Researcher: The target is a transcriptional regulator from Pseudomonadales, possibly just one domain of it.

Target sequence: MDIFEMLREHIRSQSSLARELGISPQALDGWRKRKQIPAERVLDIERITGLKVTRYMMRPDIFGAAPLPANEANLRLADIKKTELQETIARSVALG

Starting minibinder: SEDDDDPADAGSELGGMTVEELKKMIQELTDIIEKNEKILASITSNSPLAELLKQRITQIIIDAKPRKNLHTYLLKRKIRRLKRQAQQ

Modelled complex:
Amino acid sequence: MDIFEMLREHIRSQSSLARELGISPQALDGWRKRKQIPAERVLDIERITGLKVTRYMMRPDIFGAAPLPANEANLRLADIKKTELQETIARSVALG
Amino acid sequence: SEDDDDPADAGSELGGMTVEELKKMIQELTDIIEKNEKILASITSNSPLAELLKQRITQIIIDAKPRKNLHTYLLKRKIRRLKRQAQQ
Repeated sequence: MDIFEMLREHIRSQSSLARELGISPQALDGWRKRKQIPAERVLDIERITGLKVTRYMMRPDIFGAAPLPANEANLRLADIKKTELQETIARSVALG
Repeated sequence: SEDDDDPADAGSELGGMTVEELKKMIQELTDIIEKNEKILASITSNSPLAELLKQRITQIIIDAKPRKNLHTYLLKRKIRRLKRQAQQ
């Protein structure tokens, strides 16, 4: 299943998506023909789909692999692999 | 990639950012990540409150890193595009 088929399952219609993004349906069809979502639109589309179609699904070449989800999986991994997770986070860049 | 030159992006907020705006956003996201990673490393307790705080700080970091990756990609692309324009 390509990314545009996945998007269709989580939006009201392609016309509504184009309207929410402020673009023409022809521009959206252009993305579909090229089979790639422009980098600049990824975060807006993720928000519009309510995180059902994520930046990691749309552009893994830009965003890399999905991190651990903050909710259920993050809590379970903290319980099971606490030491490993703590070491990984400690090596990550500091927070602002 | 050549899809990054899509004319439909001309109207997006991200599509019109200058080199200076992209650098500023990257620095702001770096500062957010750096501060929150320091706070996270300072929380050594395993109490339920400490675990809740660690989870919330981790979520801030998880949200910020991909945004930094996006702006970094856009900056590199913008610089490549400006270099090509200067050579033509």

How does the binder sit?

Modeller: Its second helix lays Pro66, Arg67, Leu70 and Tyr73 across the target's Ala39, Leu43, Arg55, Tyr56, Ile62 and Phe63. Further along, Leu74 rests on target Glu40, and Arg77 forms a salt bridge with it. The binder's N-terminal loop runs past target Pro38, Glu40 and Arg41, while Lys35 in its first helix touches target Leu95. All structures here are predicted, and every verdict on binding is computed from their interfaces, not measured.

Researcher: The first step is Y73M. The binder's Tyr73 lies against target Ala39 and Ile62. What happens?

Modeller: The variant is expected to be a far weaker binder. It has no reliable pose, so I can only infer that flexible methionine cannot replace the broad, rigid ring.

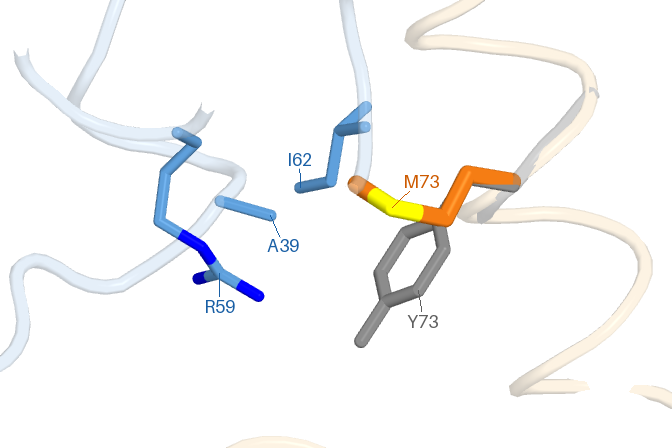
Y73M near target Ala39, Arg59 and Ile62, with the old side chain gray, the new one orange and target residues blue. Only one of the repeated predictions is pictured each time, with dashes for its possible hydrogen bonds; some don't hold up in repeat predictions, and the text doesn't count them.

Researcher: What about L14N, in the binder's loop? Leu14 rests on target Glu40.

Modeller: Expect a weaker binder, with no dependable placement. Leucine may cover the carbon stretch of the glutamate better than a polar amide can.

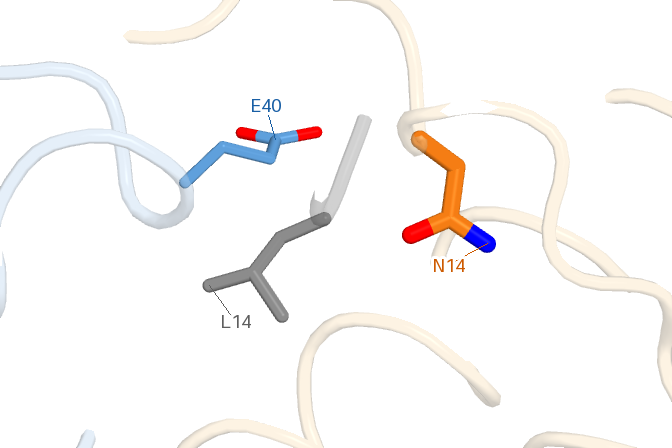
L14N beside target Glu40.

Researcher: The binder's Leu74 meets the same glutamate from the second helix. How does L74N fare?

Modeller: It is expected to bind far more weakly, and its pose is uncertain. Asparagine probably gives up nonpolar packing, and it is also less comfortable in a helix.

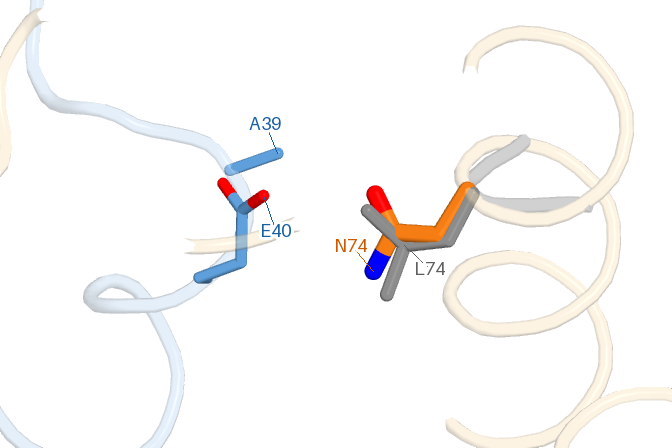
L74N with target Ala39 and Glu40.

Researcher: Next is S1A, at the binder's tip, where serine has no lasting target contact.

Modeller: Predicted binding is about the same. Alanine makes no steady contact either, though the pose shifts and binder Asp9 gains a backbone hydrogen bond to target Glu40. The starting design remains the incumbent, the best so far, on which each swap is made.

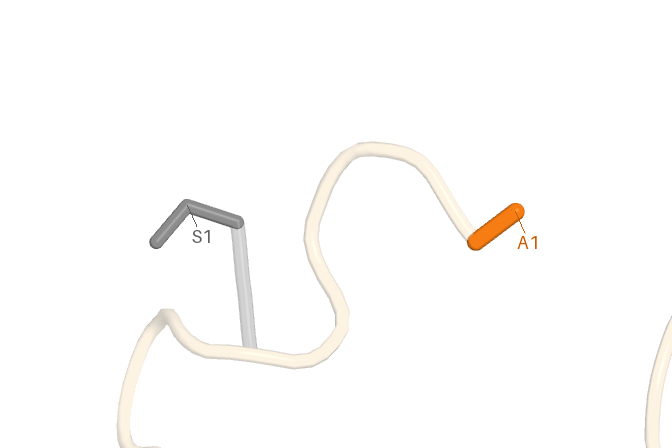
S1A, with no target residue close enough to draw.

Researcher: And L14Q, again replacing the leucine against target Glu40?

Modeller: This too is expected to be a weaker binder, without a trustworthy pose. A longer amide does no better, which suggests that leucine's nonpolar character matters.

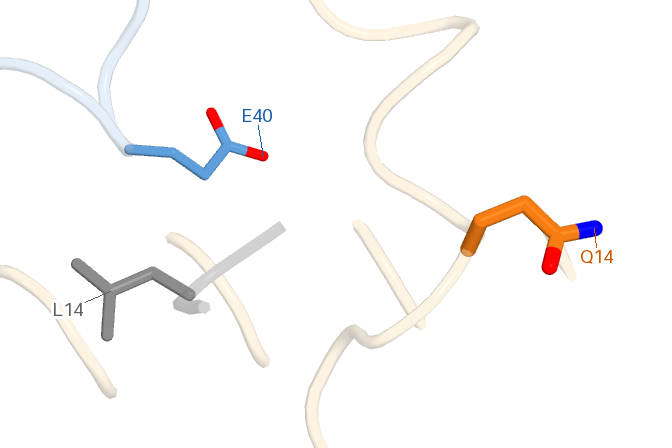
L14Q beside target Glu40.

Researcher: The binder's Pro66, in the second helix, touches target Arg55, Tyr56 and Phe63. What does P66I do?

Modeller: A far weaker binder is expected, and no convincing pose emerges. Perhaps a branched, wholly nonpolar side chain fits badly beside the polar ends of Arg55 and Tyr56.

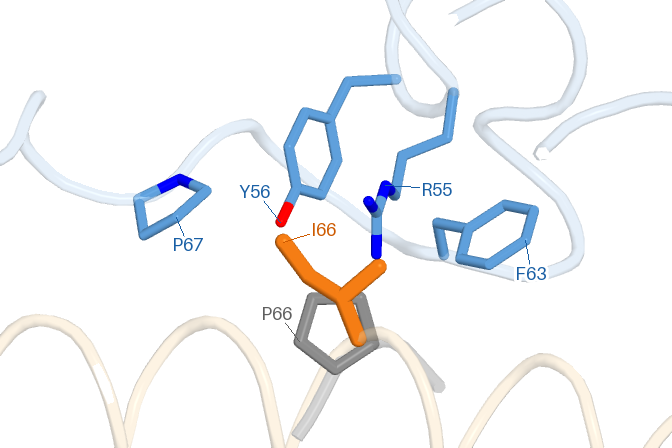
P66I among target Arg55, Tyr56, Phe63 and Pro67.

Researcher: Suppose that same proline changes by P66Q.

Modeller: Expected binding is essentially level with the incumbent. Gln66 hydrogen-bonds to target Arg55 and Tyr56 and packs against Tyr56 and Phe63. As the pose shifts, binder Gln59 reaches target Leu77 and binder Asp63 pairs with Arg55. However, the binder's loop loses its Asp9 salt bridge to Arg41 and its Leu14 contact with Glu40. Gains and losses may cancel, and the swap is not kept.

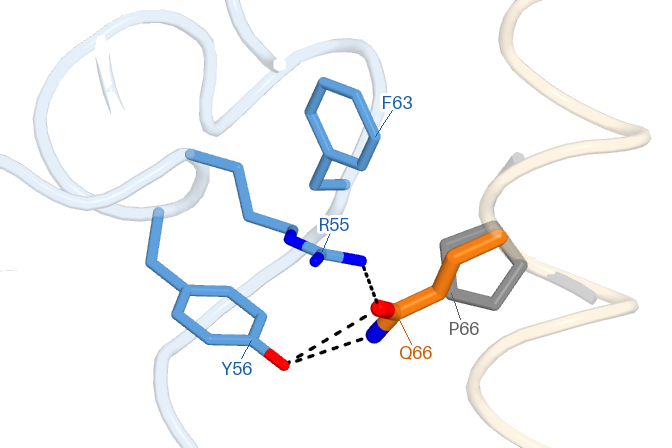
P66Q with target Arg55, Tyr56 and Phe63.

Researcher: Now Q55H. The binder's Gln55, earlier in that helix, has no consistent target contact.

Modeller: This is expected to be a stronger binder, and it becomes the incumbent. The pose shifts and His55 just grazes target Asn74, too little contact to explain the gain.

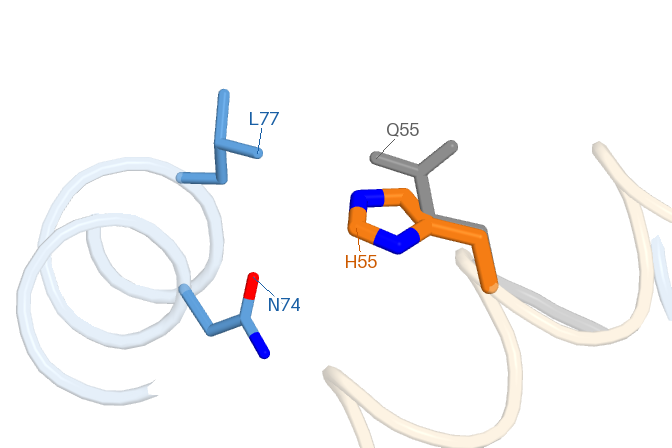
Q55H near target Asn74 and Leu77.

Researcher: What of E2D? The binder's Glu2 sits in the loop with no steady partner on the target.

Modeller: No real change in binding is expected. Asp2 keeps the charge and likewise finds no partner, so the incumbent stays.

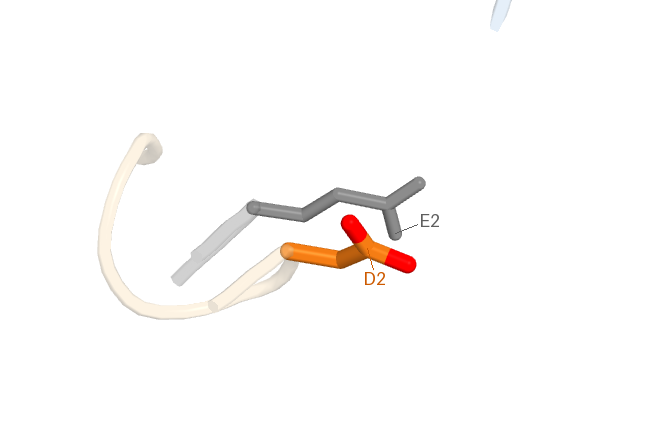
E2D, with no target residue within drawing range.

Researcher: Then Q59S, in the second helix, where binder Gln59 only brushes target Leu75.

Modeller: A stronger binder is expected, so Ser59 joins His55 in the incumbent. The serine lightly touches target Asn74, and His55 now packs against target Leu77. The smaller side chain may let this part of the helix settle closer.

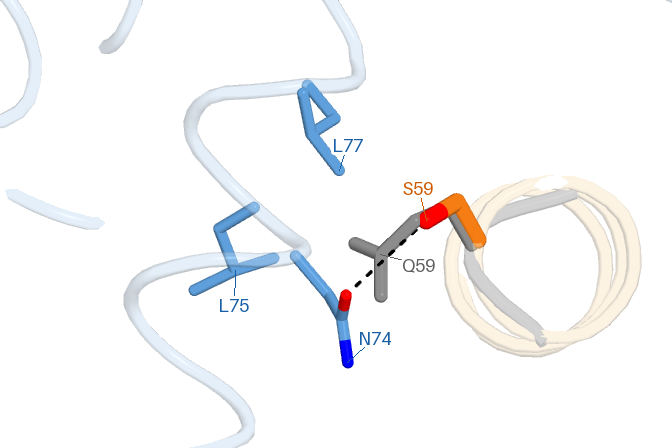
Q59S near target Asn74, Leu75 and Leu77.

Researcher: In the incumbent, Leu70 nestles among target Ala39, Leu43, Ile62 and Phe63. How about L70Q?

Modeller: That is expected to make a far weaker binder, with no credible pose. The patch is hydrophobic, so a buried amide would probably lose its water without finding hydrogen-bond partners.

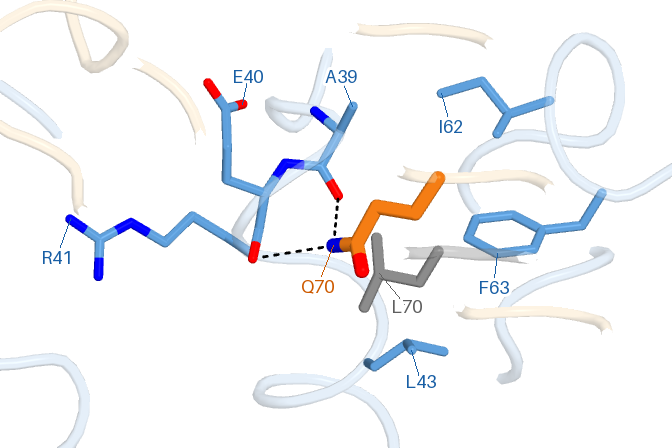
L70Q amid target residues including Ala39, Leu43, Ile62 and Phe63.

Researcher: The next step is P66D. At this stage the binder's Pro66 packs only against target Phe63.

Modeller: The result is expected to be a far stronger binder, and it takes over as incumbent. Asp66 forms a salt bridge with target Arg55, hydrogen-bonds to Tyr56, and packs against both as well as Phe63. Binder His55 loses its contact with Leu77. Since neutral glutamine only matches proline and isoleucine does much worse, the negative charge is the likely advantage.

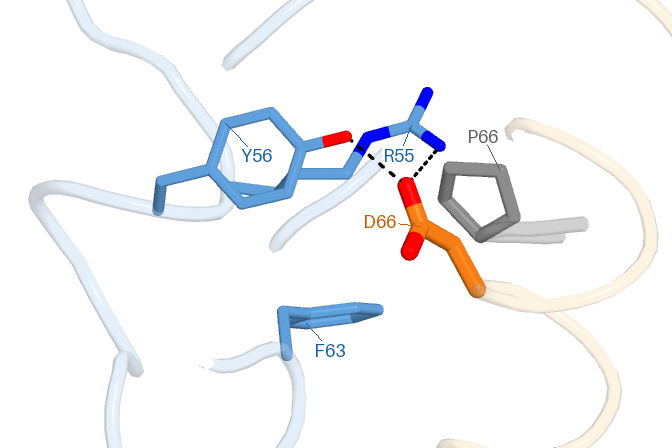
P66D with target Arg55, Tyr56 and Phe63.

Researcher: And L53Y? The binder's Leu53, in the second helix, holds no steady contact with the target.

Modeller: It is expected to bind about as well as the incumbent. Tyr53 makes no lasting contact either, so the ring seems to add nothing.

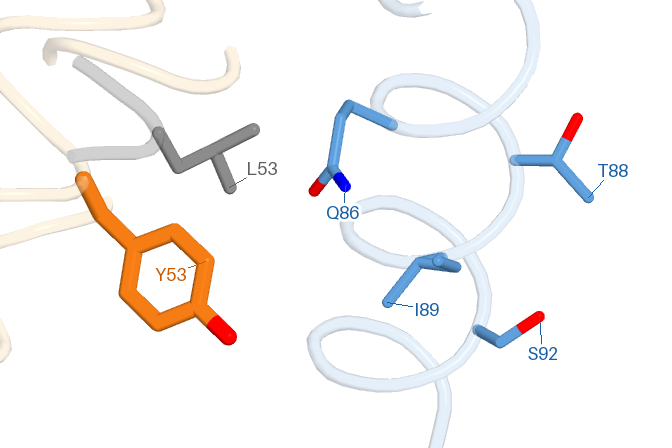
L53Y near target Gln86, Thr88, Ile89 and Ser92.

Researcher: Back in the loop, binder Asp5 has a backbone hydrogen bond to target Arg34. What follows from D5H?

Modeller: Predicted strength hardly moves. The pose shifts and His5 has no steady contact. Binder Asp6 gains a hydrogen bond to target Trp31 and leaves the like-charged Glu40, but loses its salt bridge to Arg59, while binder Pro7 comes off Trp31. The loop appears to trade one arrangement for another.

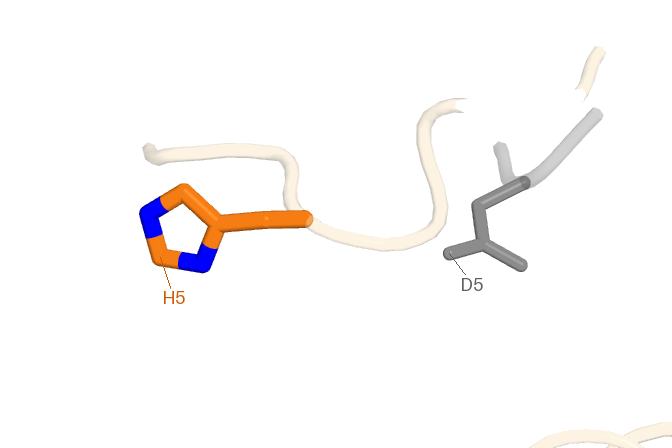
D5H, with no target residue near enough to show.

Researcher: The incumbent's Asp6 touches target Pro38, pairs with Arg59 and sits close to Glu40. What about D6P?

Modeller: It is expected to be neither a stronger nor a weaker binder. In a shifted pose, Pro6 packs against target Trp31, Arg34, Gln36 and Pro38, largely displacing binder Pro7. Binder Asp5 takes over the Arg59 salt bridge and the awkward nearness to Glu40, and binder Ile60 meets target Leu85. Neighbors seem able to inherit each other's roles.

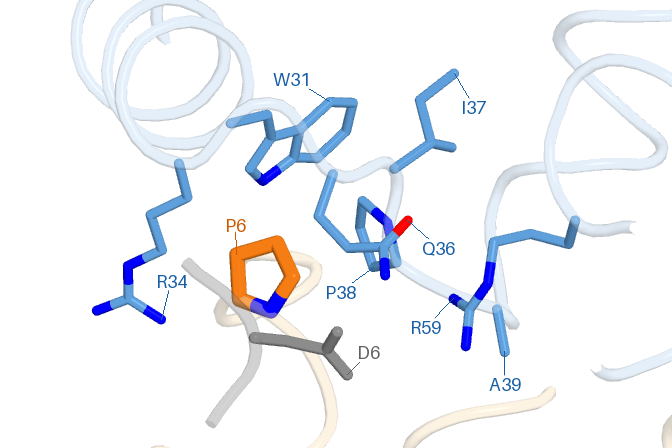
D6P with target residues including Trp31, Arg34, Gln36, Pro38 and Arg59.

Researcher: Consider P7L. The incumbent's Pro7 lies against target Trp31, Gln36 and Pro38.

Modeller: Much the same binding is expected. The pose shifts, placing Leu7 on target Arg34 and Gln36. Binder Asp6 switches its salt bridge from Arg59 to Arg34 and leaves Glu40, while binder Asp9 stops packing on Arg41. None of these loop swaps is carried forward.

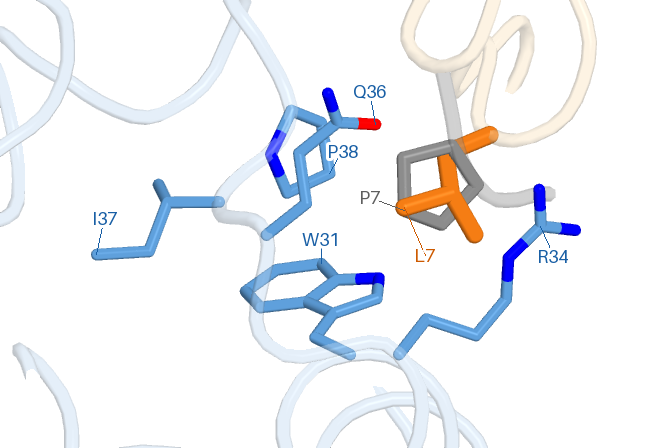
P7L with target Trp31, Arg34, Gln36, Ile37 and Pro38.

Researcher: The binder's Tyr73 now hydrogen-bonds to target Arg59 as well as covering Ala39 and Ile62. How does Y73Q fare?

Modeller: It is expected to be a far weaker binder. Gln73 keeps only the Ile62 contact. The pose shifts, taking binder Pro7 off target Trp31 and Gln36, and binder Asp6 away from Glu40. Methionine also fares badly here, so the ring, perhaps with its hydroxyl, seems to matter.

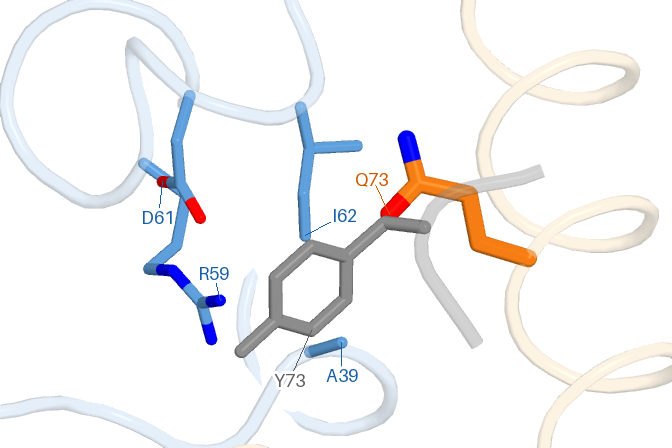
Y73Q with target Ala39, Arg59, Asp61 and Ile62.

Researcher: What about P7E, replacing the proline on target Trp31, Gln36 and Pro38?

Modeller: Expected binding is roughly unchanged, although the pose shifts and Glu7 makes no steady contact. That suggests the proline's packing is dispensable.

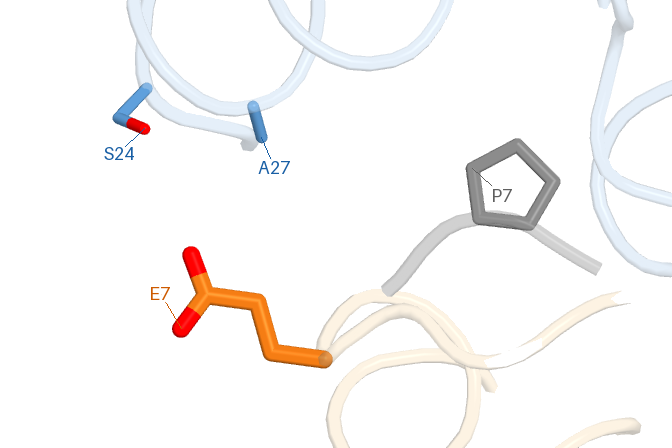
P7E near target Ser24 and Ala27.

Researcher: Which design comes out best overall?

Modeller: The one carrying Q55H/Q59S/P66D. It is expected to be a far stronger binder than the start, and its interface is predicted with confidence.

Final sequence: SEDDDDPADAGSELGGMTVEELKKMIQELTDIIEKNEKILASITSNSPLAELLKHRITSIIIDAKDRKNLHTYLLKRKIRRLKRQAQQ

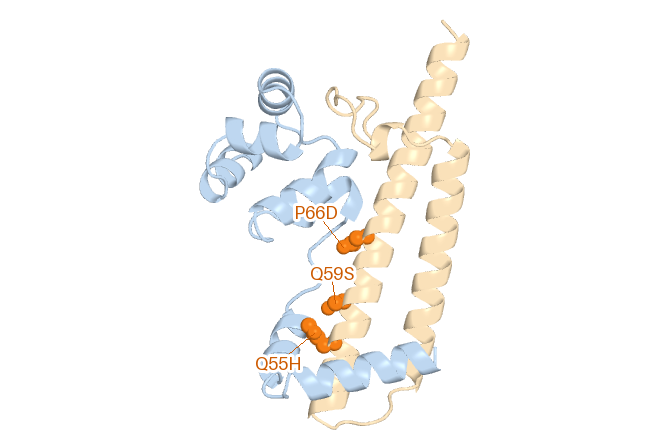
The final complex, with the target pale blue, the binder pale orange and the side chains changed from the start as orange spheres.

Researcher: So what does this target want from a binder?

Modeller: The predictions favor a helix with nonpolar anchors flanked by matching charges. Binder Leu70 fills the patch formed by target Ala39, Leu43, Ile62 and Phe63, and Tyr73 adds a ring that also hydrogen-bonds to Arg59. Binder Leu74 and Leu14 cover target Glu40. At binder position 66, aspartate is favored, pairing with target Arg55 and Tyr56.

The final model also pairs binder Asp63 with target Arg55, Arg77 with Glu40, and Asp9 with Arg41, though no swap tests those residues. Histidine at binder position 55 and serine at 59 help for less clear reasons, while positions 1, 2, 5, 6, 7 and 53 tolerate the swaps tried. The predictions argue against polar amides at 14, 70 and 74, losing the ring at 73, and isoleucine at 66.